Scientist: The target is the Fe-S cluster assembly iron-binding protein IscA from Romboutsia lituseburensis.

Target sequence: MEILITQPAKAELDKLLKNSEHKYIRIVTKRESIFEKGRLDFTFDKKEDDDLLFKAEGYEIVINVKLAAQLQNLTISYGGLLSRDKFTVETDFGLFKY

Starting minibinder: NQSSEEERENLEEMRRLVIRMMSRSKKKLPPPARRQVDRLIKKVKKAKSWNEMRELVMEFFRVMARYESQ

Colleague: All structures and binding effects here are computed predictions, not measurements.

Scientist: Should phenylalanine in place of the binder's Arg20, in helix 1, count as a gain-of-binding substitution?

Colleague: No, it loses a great deal of predicted binding. Arg20 forms salt bridges with the target's Asp49 and Asp50 and hydrogen-bonds to the Asp49 backbone. With phenylalanine, no reliable bound arrangement emerges. An uncharged ring probably suits this acidic loop poorly. The starting design remains our reference.

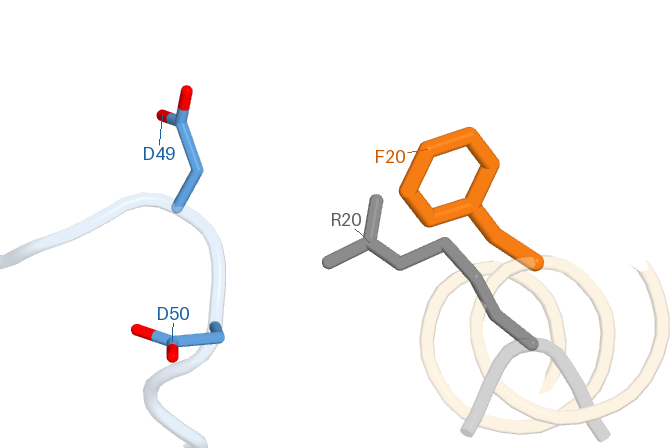
Phenylalanine (orange, new) in place of Arg20 (gray, old), with the target's Asp49 and Asp50 in blue. These views use one predicted model apiece and draw its polar contacts as dashes; the text follows the consensus of the predictions, so the two can differ.

Scientist: Is phenylalanine in place of Trp50, in helix 3, bad news for binding?

Colleague: Yes, predicted binding suffers. Tryptophan rests against the target's Met1 and Phe54 and hydrogen-bonds to its Leu71 backbone. Phenylalanine, smaller and lacking a hydrogen-bond donor in its ring, only grazes Met1.

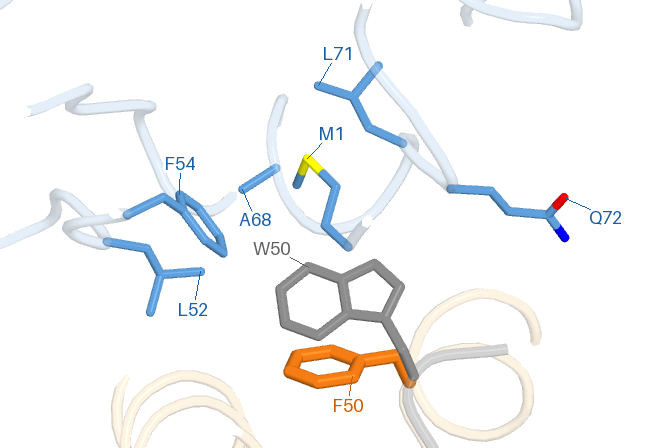
Phenylalanine in place of Trp50, with target residues including Met1, Phe54 and Leu71.

Scientist: Is it true that methionine in place of Arg20 leaves binding unaffected?

Colleague: No, binding is expected to drop. Arginine's bonds to the target's Asp49 and Asp50 disappear, and methionine finds no lasting contact. Length and flexibility apparently cannot replace the positive charge.

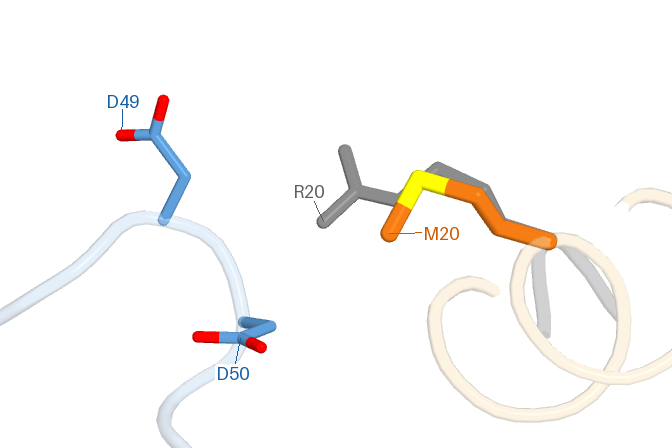
Methionine in place of Arg20, with the target's Asp49 and Asp50.

Scientist: Does tyrosine in place of Trp50 gain or lose affinity against the reference?

Colleague: It loses predicted affinity heavily. Tyrosine keeps the contacts with the target's Met1, Phe54 and Leu71 and adds a hydrogen bond to its Ala68 backbone. However, binder Asn51 lets go of target Gln72, and binder Arg54 of target Gln70. Accommodating the new ring may unsettle its neighbours.

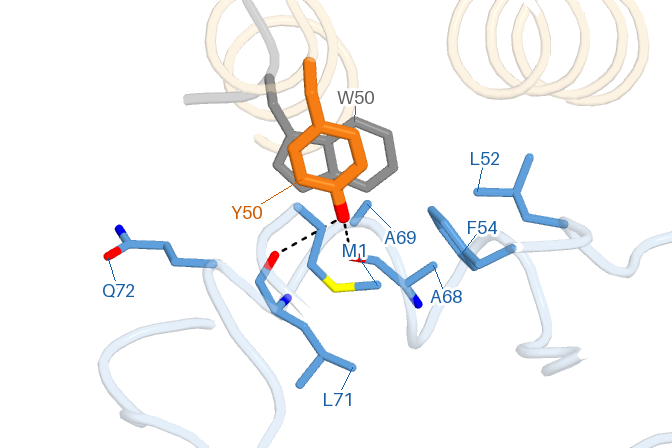
Tyrosine in place of Trp50, with target residues including Ala68, Leu71 and Gln72.

Scientist: Would valine in place of Phe61, in helix 3, be a step backward?

Colleague: Yes, modelled binding worsens sharply. Phenylalanine lies against the target's Lys66, Gln70, Phe96 and Tyr98, whereas the valine candidate cannot be placed with confidence. Valine is probably too small to cover that surface.

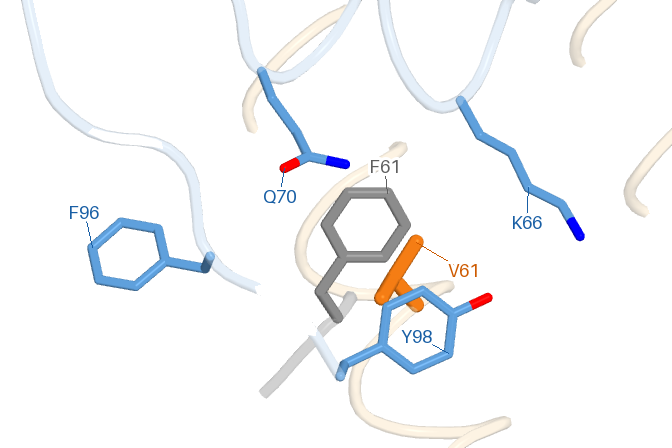
Valine in place of Phe61, with the target's Lys66, Gln70, Phe96 and Tyr98.

Scientist: Should glutamate in place of Arg54, also in helix 3, be considered a gain?

Colleague: No, the predicted loss is large. Arginine leans on the target's Gln70 and Gln72; with glutamate, the binding arrangement becomes uncertain. Shorter reach or reversed charge could be responsible.

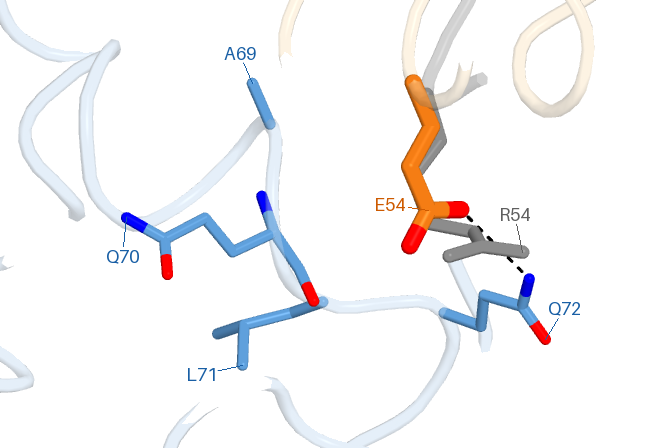
Glutamate in place of Arg54, with the target's Ala69 through Gln72.

Scientist: Is methionine in place of Leu17, in helix 1, bad news?

Colleague: Yes, computed binding suffers badly. Leucine fits against the target's Asp50, Leu52 and Val65, and methionine retains only Leu52. Binder Arg20 loses its salt bridges, while binder Met21 shifts from target Lys66 to Val65. The longer chain seems to disturb how the helix sits.

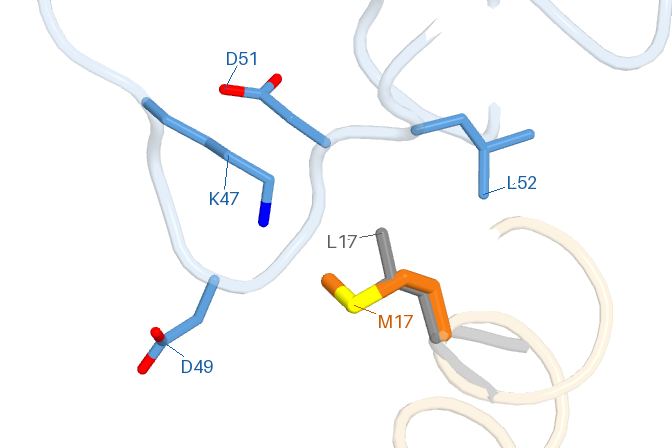
Methionine in place of Leu17, with the old binder overlaid on the new pose and the target's Lys47, Asp49, Asp51 and Leu52.

Scientist: Would arginine in place of Glu9, in helix 1, leave binding unaffected?

Colleague: No, predicted binding rises, and this candidate becomes the reference. Neither side chain holds a contact with the target. Elsewhere, binder Arg54 gains a hydrogen bond to the target's Gln70 backbone, and binder Asn51 stops packing against target Gln72. The contacts offer no direct explanation, though extra positive charge might suit the target's acidic stretch.

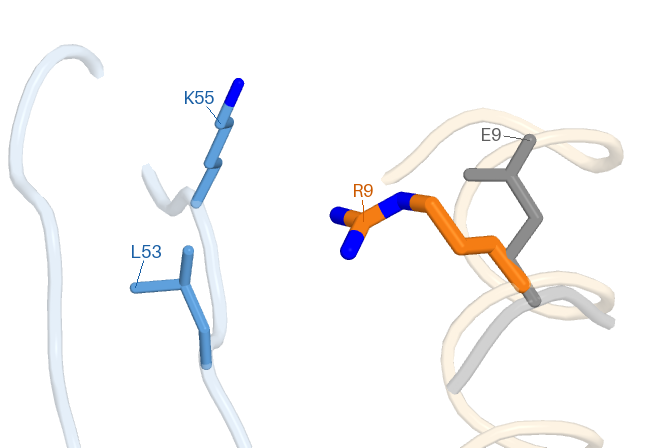
Arginine in place of Glu9, with the target's Leu53 and Lys55.

Scientist: Does lysine in place of Arg34, in helix 2, gain or lose affinity?

Colleague: Neither; predicted affinity is about the same, so Arg34 stays. The charge is preserved, and neither residue steadily engages the target.

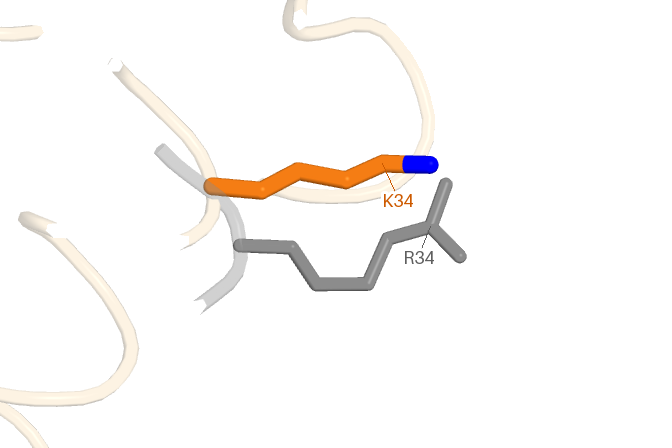
Lysine in place of Arg34, with no target residue close enough to draw.

Scientist: With Arg9 present, would tyrosine in place of Trp50 be a step backward?

Colleague: Yes, modelled binding worsens. Tyrosine keeps the target's Met1 and Leu71 and bonds to its Ala68 backbone, but loses its Phe54. Binder Asn10 also leaves Phe54, and binder Asn51 and Arg54 lose hydrogen bonds, although Arg54 now meets target Ala69. The additions apparently fail to cover the losses.

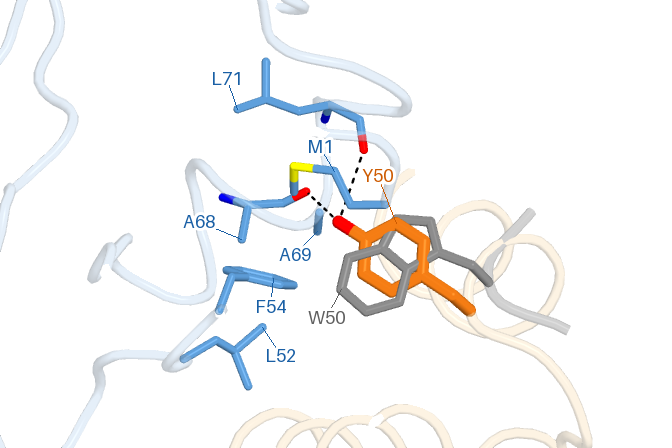
Tyrosine in place of Trp50, with target residues including Met1, Phe54 and Ala68.

Scientist: Should leucine in place of Met58, in helix 3, count as a gain?

Colleague: No, the prediction is neutral, and Met58 stays. Methionine sits against the target's Phe96, while leucine only brushes that residue and Gln70. Close packing there seems to matter little.

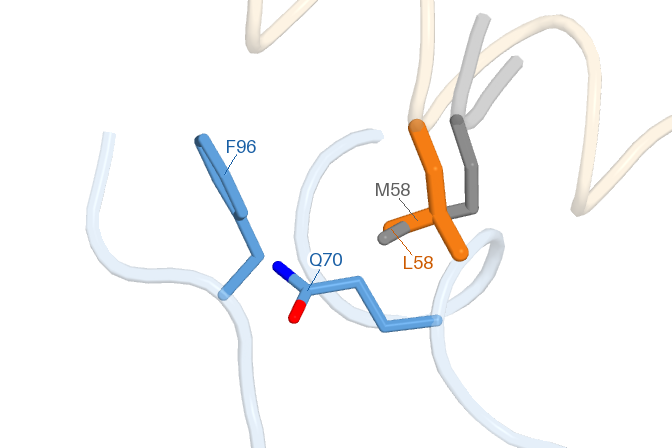
Leucine in place of Met58, with the target's Gln70 and Phe96.

Scientist: Is leucine in place of Phe61 bad news for binding?

Colleague: Yes, predicted binding suffers greatly. Leucine loses the target's Phe96 and merely skims the ring's other partners, Lys66, Gln70 and Tyr98. Binder Arg54 also comes away from target Gln72. Being hydrophobic appears insufficient without the broad, flat ring.

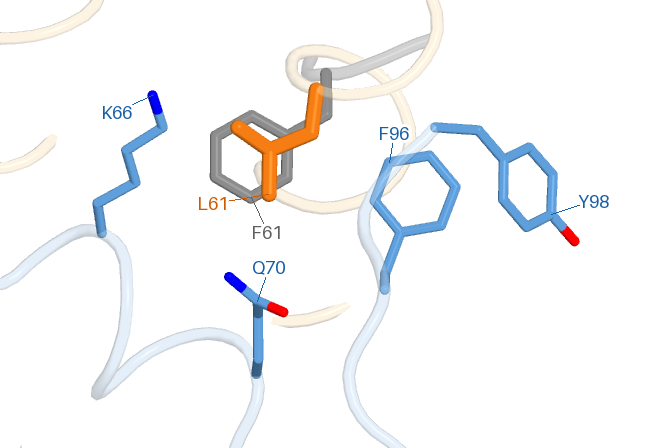
Leucine in place of Phe61, with the target's Lys66, Gln70, Phe96 and Tyr98.

Scientist: Is it true that serine in place of Asn1, in the binder's opening loop, leaves binding unaffected?

Colleague: Yes, essentially unaffected in the prediction, so the reference stands. Asparagine has only a glancing contact with target Glu57, and serine has nothing persistent. Binder Arg54 loses its bond to the target's Gln70 backbone at no evident cost.

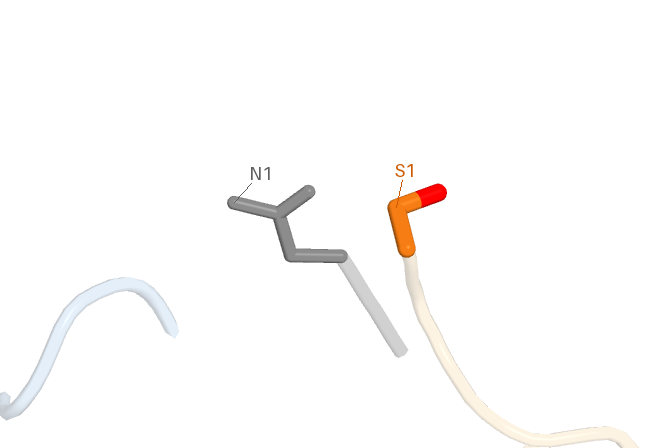
Serine in place of Asn1, with the old binder overlaid on the new pose and no target residue near enough to draw.

Scientist: Explain whether lysine in place of Leu17 gains or loses affinity.

Colleague: It loses predicted affinity. Lysine keeps leucine's packing against the target's Leu52 and Val65, though not Asp50, and hydrogen-bonds to its Asp49 backbone. But it brings a positive charge close to target Lys47, and repulsion may outweigh the new bond.

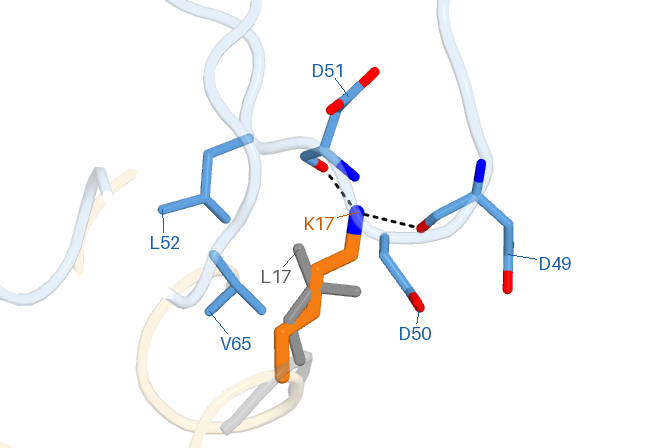
Lysine in place of Leu17, with target residues including Asp49, Leu52 and Val65.

Scientist: Would glycine in place of Phe61 be a step backward?

Colleague: Yes, computed binding worsens severely. Without the ring, only faint contact with the target's Phe96 and Tyr98 survives here, and glycine may also loosen the helix. New packing of binder Arg20 on target Asp49, and binder Arg54 on target Ala69, does not compensate.

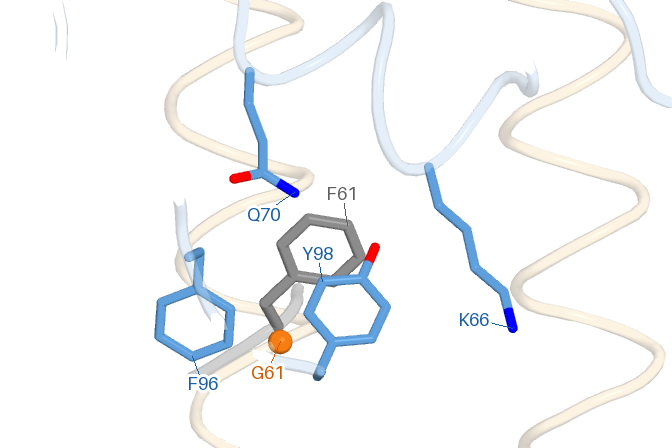
Glycine in place of Phe61, with the target's Lys66, Gln70, Phe96 and Tyr98.

Scientist: Should valine in place of Leu17 be considered a gain-of-binding substitution?

Colleague: Yes, it gains predicted binding and joins Arg9 in the new reference. Valine keeps leucine's target partners, Asp50, Leu52 and Val65. Binder Glu6 and Glu13 gain salt bridges to target Lys55 and Lys47 respectively, and binder Asn10 hydrogen-bonds to the target's Leu53 backbone. In exchange, binder Asn10, Glu13 and Met14 give up packing against target Phe54, Leu52 and Ala69 respectively. The shorter side chain may let helix 1 settle into a better position.

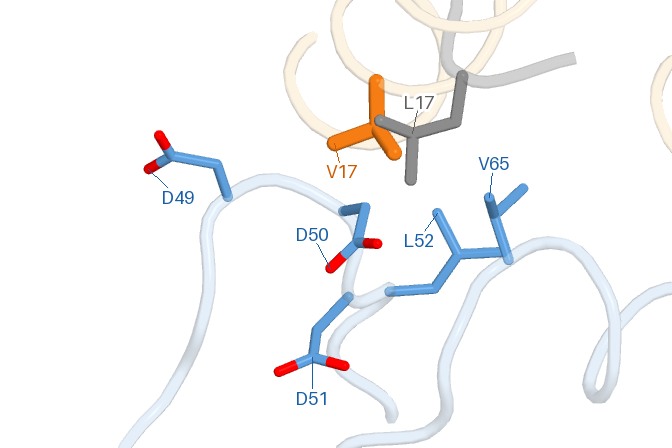
Valine in place of Leu17, with target residues including Asp50, Leu52 and Val65.

Scientist: With Val17 present, is tyrosine in place of Trp50 bad news?

Colleague: Yes, predicted binding falls steeply. In this reference, tryptophan nestles against the target's Leu52, Phe54, Ala68 and Ala69. Tyrosine instead meets its Met1 and Phe54 and bonds to the Ala68 backbone. Binder Asn10 loses its bond to target Leu53, and binder Met14 leaves target Phe54. The larger ring system probably helps seat both helices.

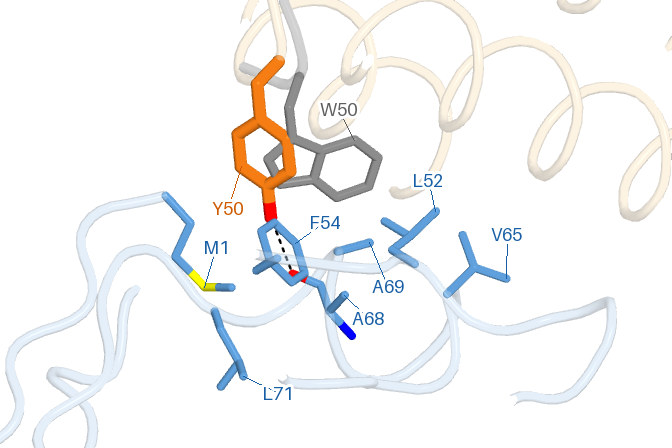
Tyrosine in place of Trp50, with target residues including Leu52, Phe54, Ala68 and Ala69.

Scientist: Would lysine in place of Arg20 leave binding unaffected?

Colleague: Yes, little change is expected, and Arg20 stays. Arginine now rests on target Asp49 and bonds to its backbone, while lysine hardly reaches it. Positive charge near that loop may matter more than the exact contact.

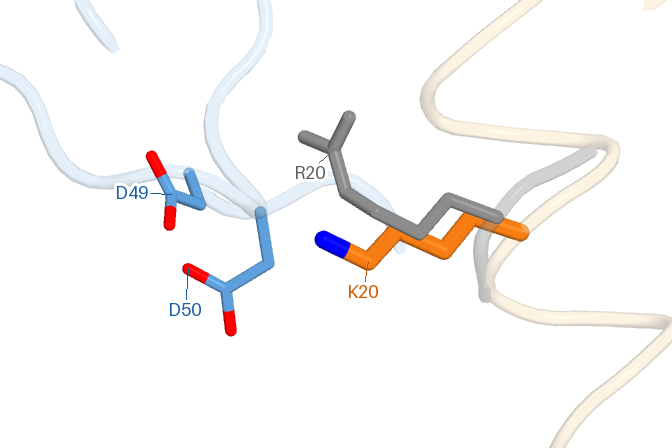
Lysine in place of Arg20, with the target's Asp49 and Asp50.

Scientist: Which candidate is best overall?

Colleague: The one with arginine in place of Glu9 and valine in place of Leu17. It is predicted to bind far better than the start, with a confidently modelled interface.

Its sequence is: NQSSEEERRNLEEMRRVVIRMMSRSKKKLPPPARRQVDRLIKKVKKAKSWNEMRELVMEFFRVMARYESQ

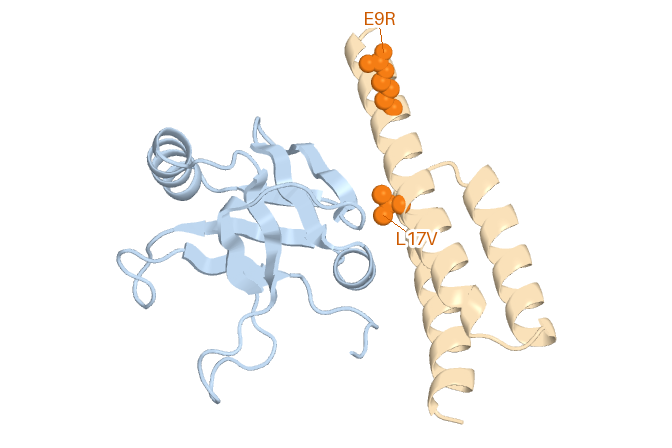
The final complex, with the target pale blue, the binder pale orange, and the binder's Arg9 and Val17 as orange spheres.

Scientist: What does this target want from a binder?

Colleague: The predictions favor a hydrophobic face on helices 1 and 3, edged with charged residues. On helix 3, they favor Trp50 against the target's Leu52, Phe54, Ala68 and Ala69, Phe61 against its Lys66 and Ala69, and Arg54 beside its Ala69 and Gln72.

On helix 1, they favor compact, nonpolar Val17 against the target's Leu52 and Val65, flanked by binder Met14 and Met21, with arginine or lysine at position 20 facing the acidic loop. Binder Glu6, Asn10 and Glu13 add polar contacts, though no substitution isolates their worth, and Arg9 helps without a lasting contact. Binder positions 1, 34 and 58 tolerate the conservative substitutions tried.

The predictions argue against smaller rings at binder position 50, smaller nonaromatic residues at 61, long flexible chains at 17, nonpolar residues at 20 and glutamate at 54.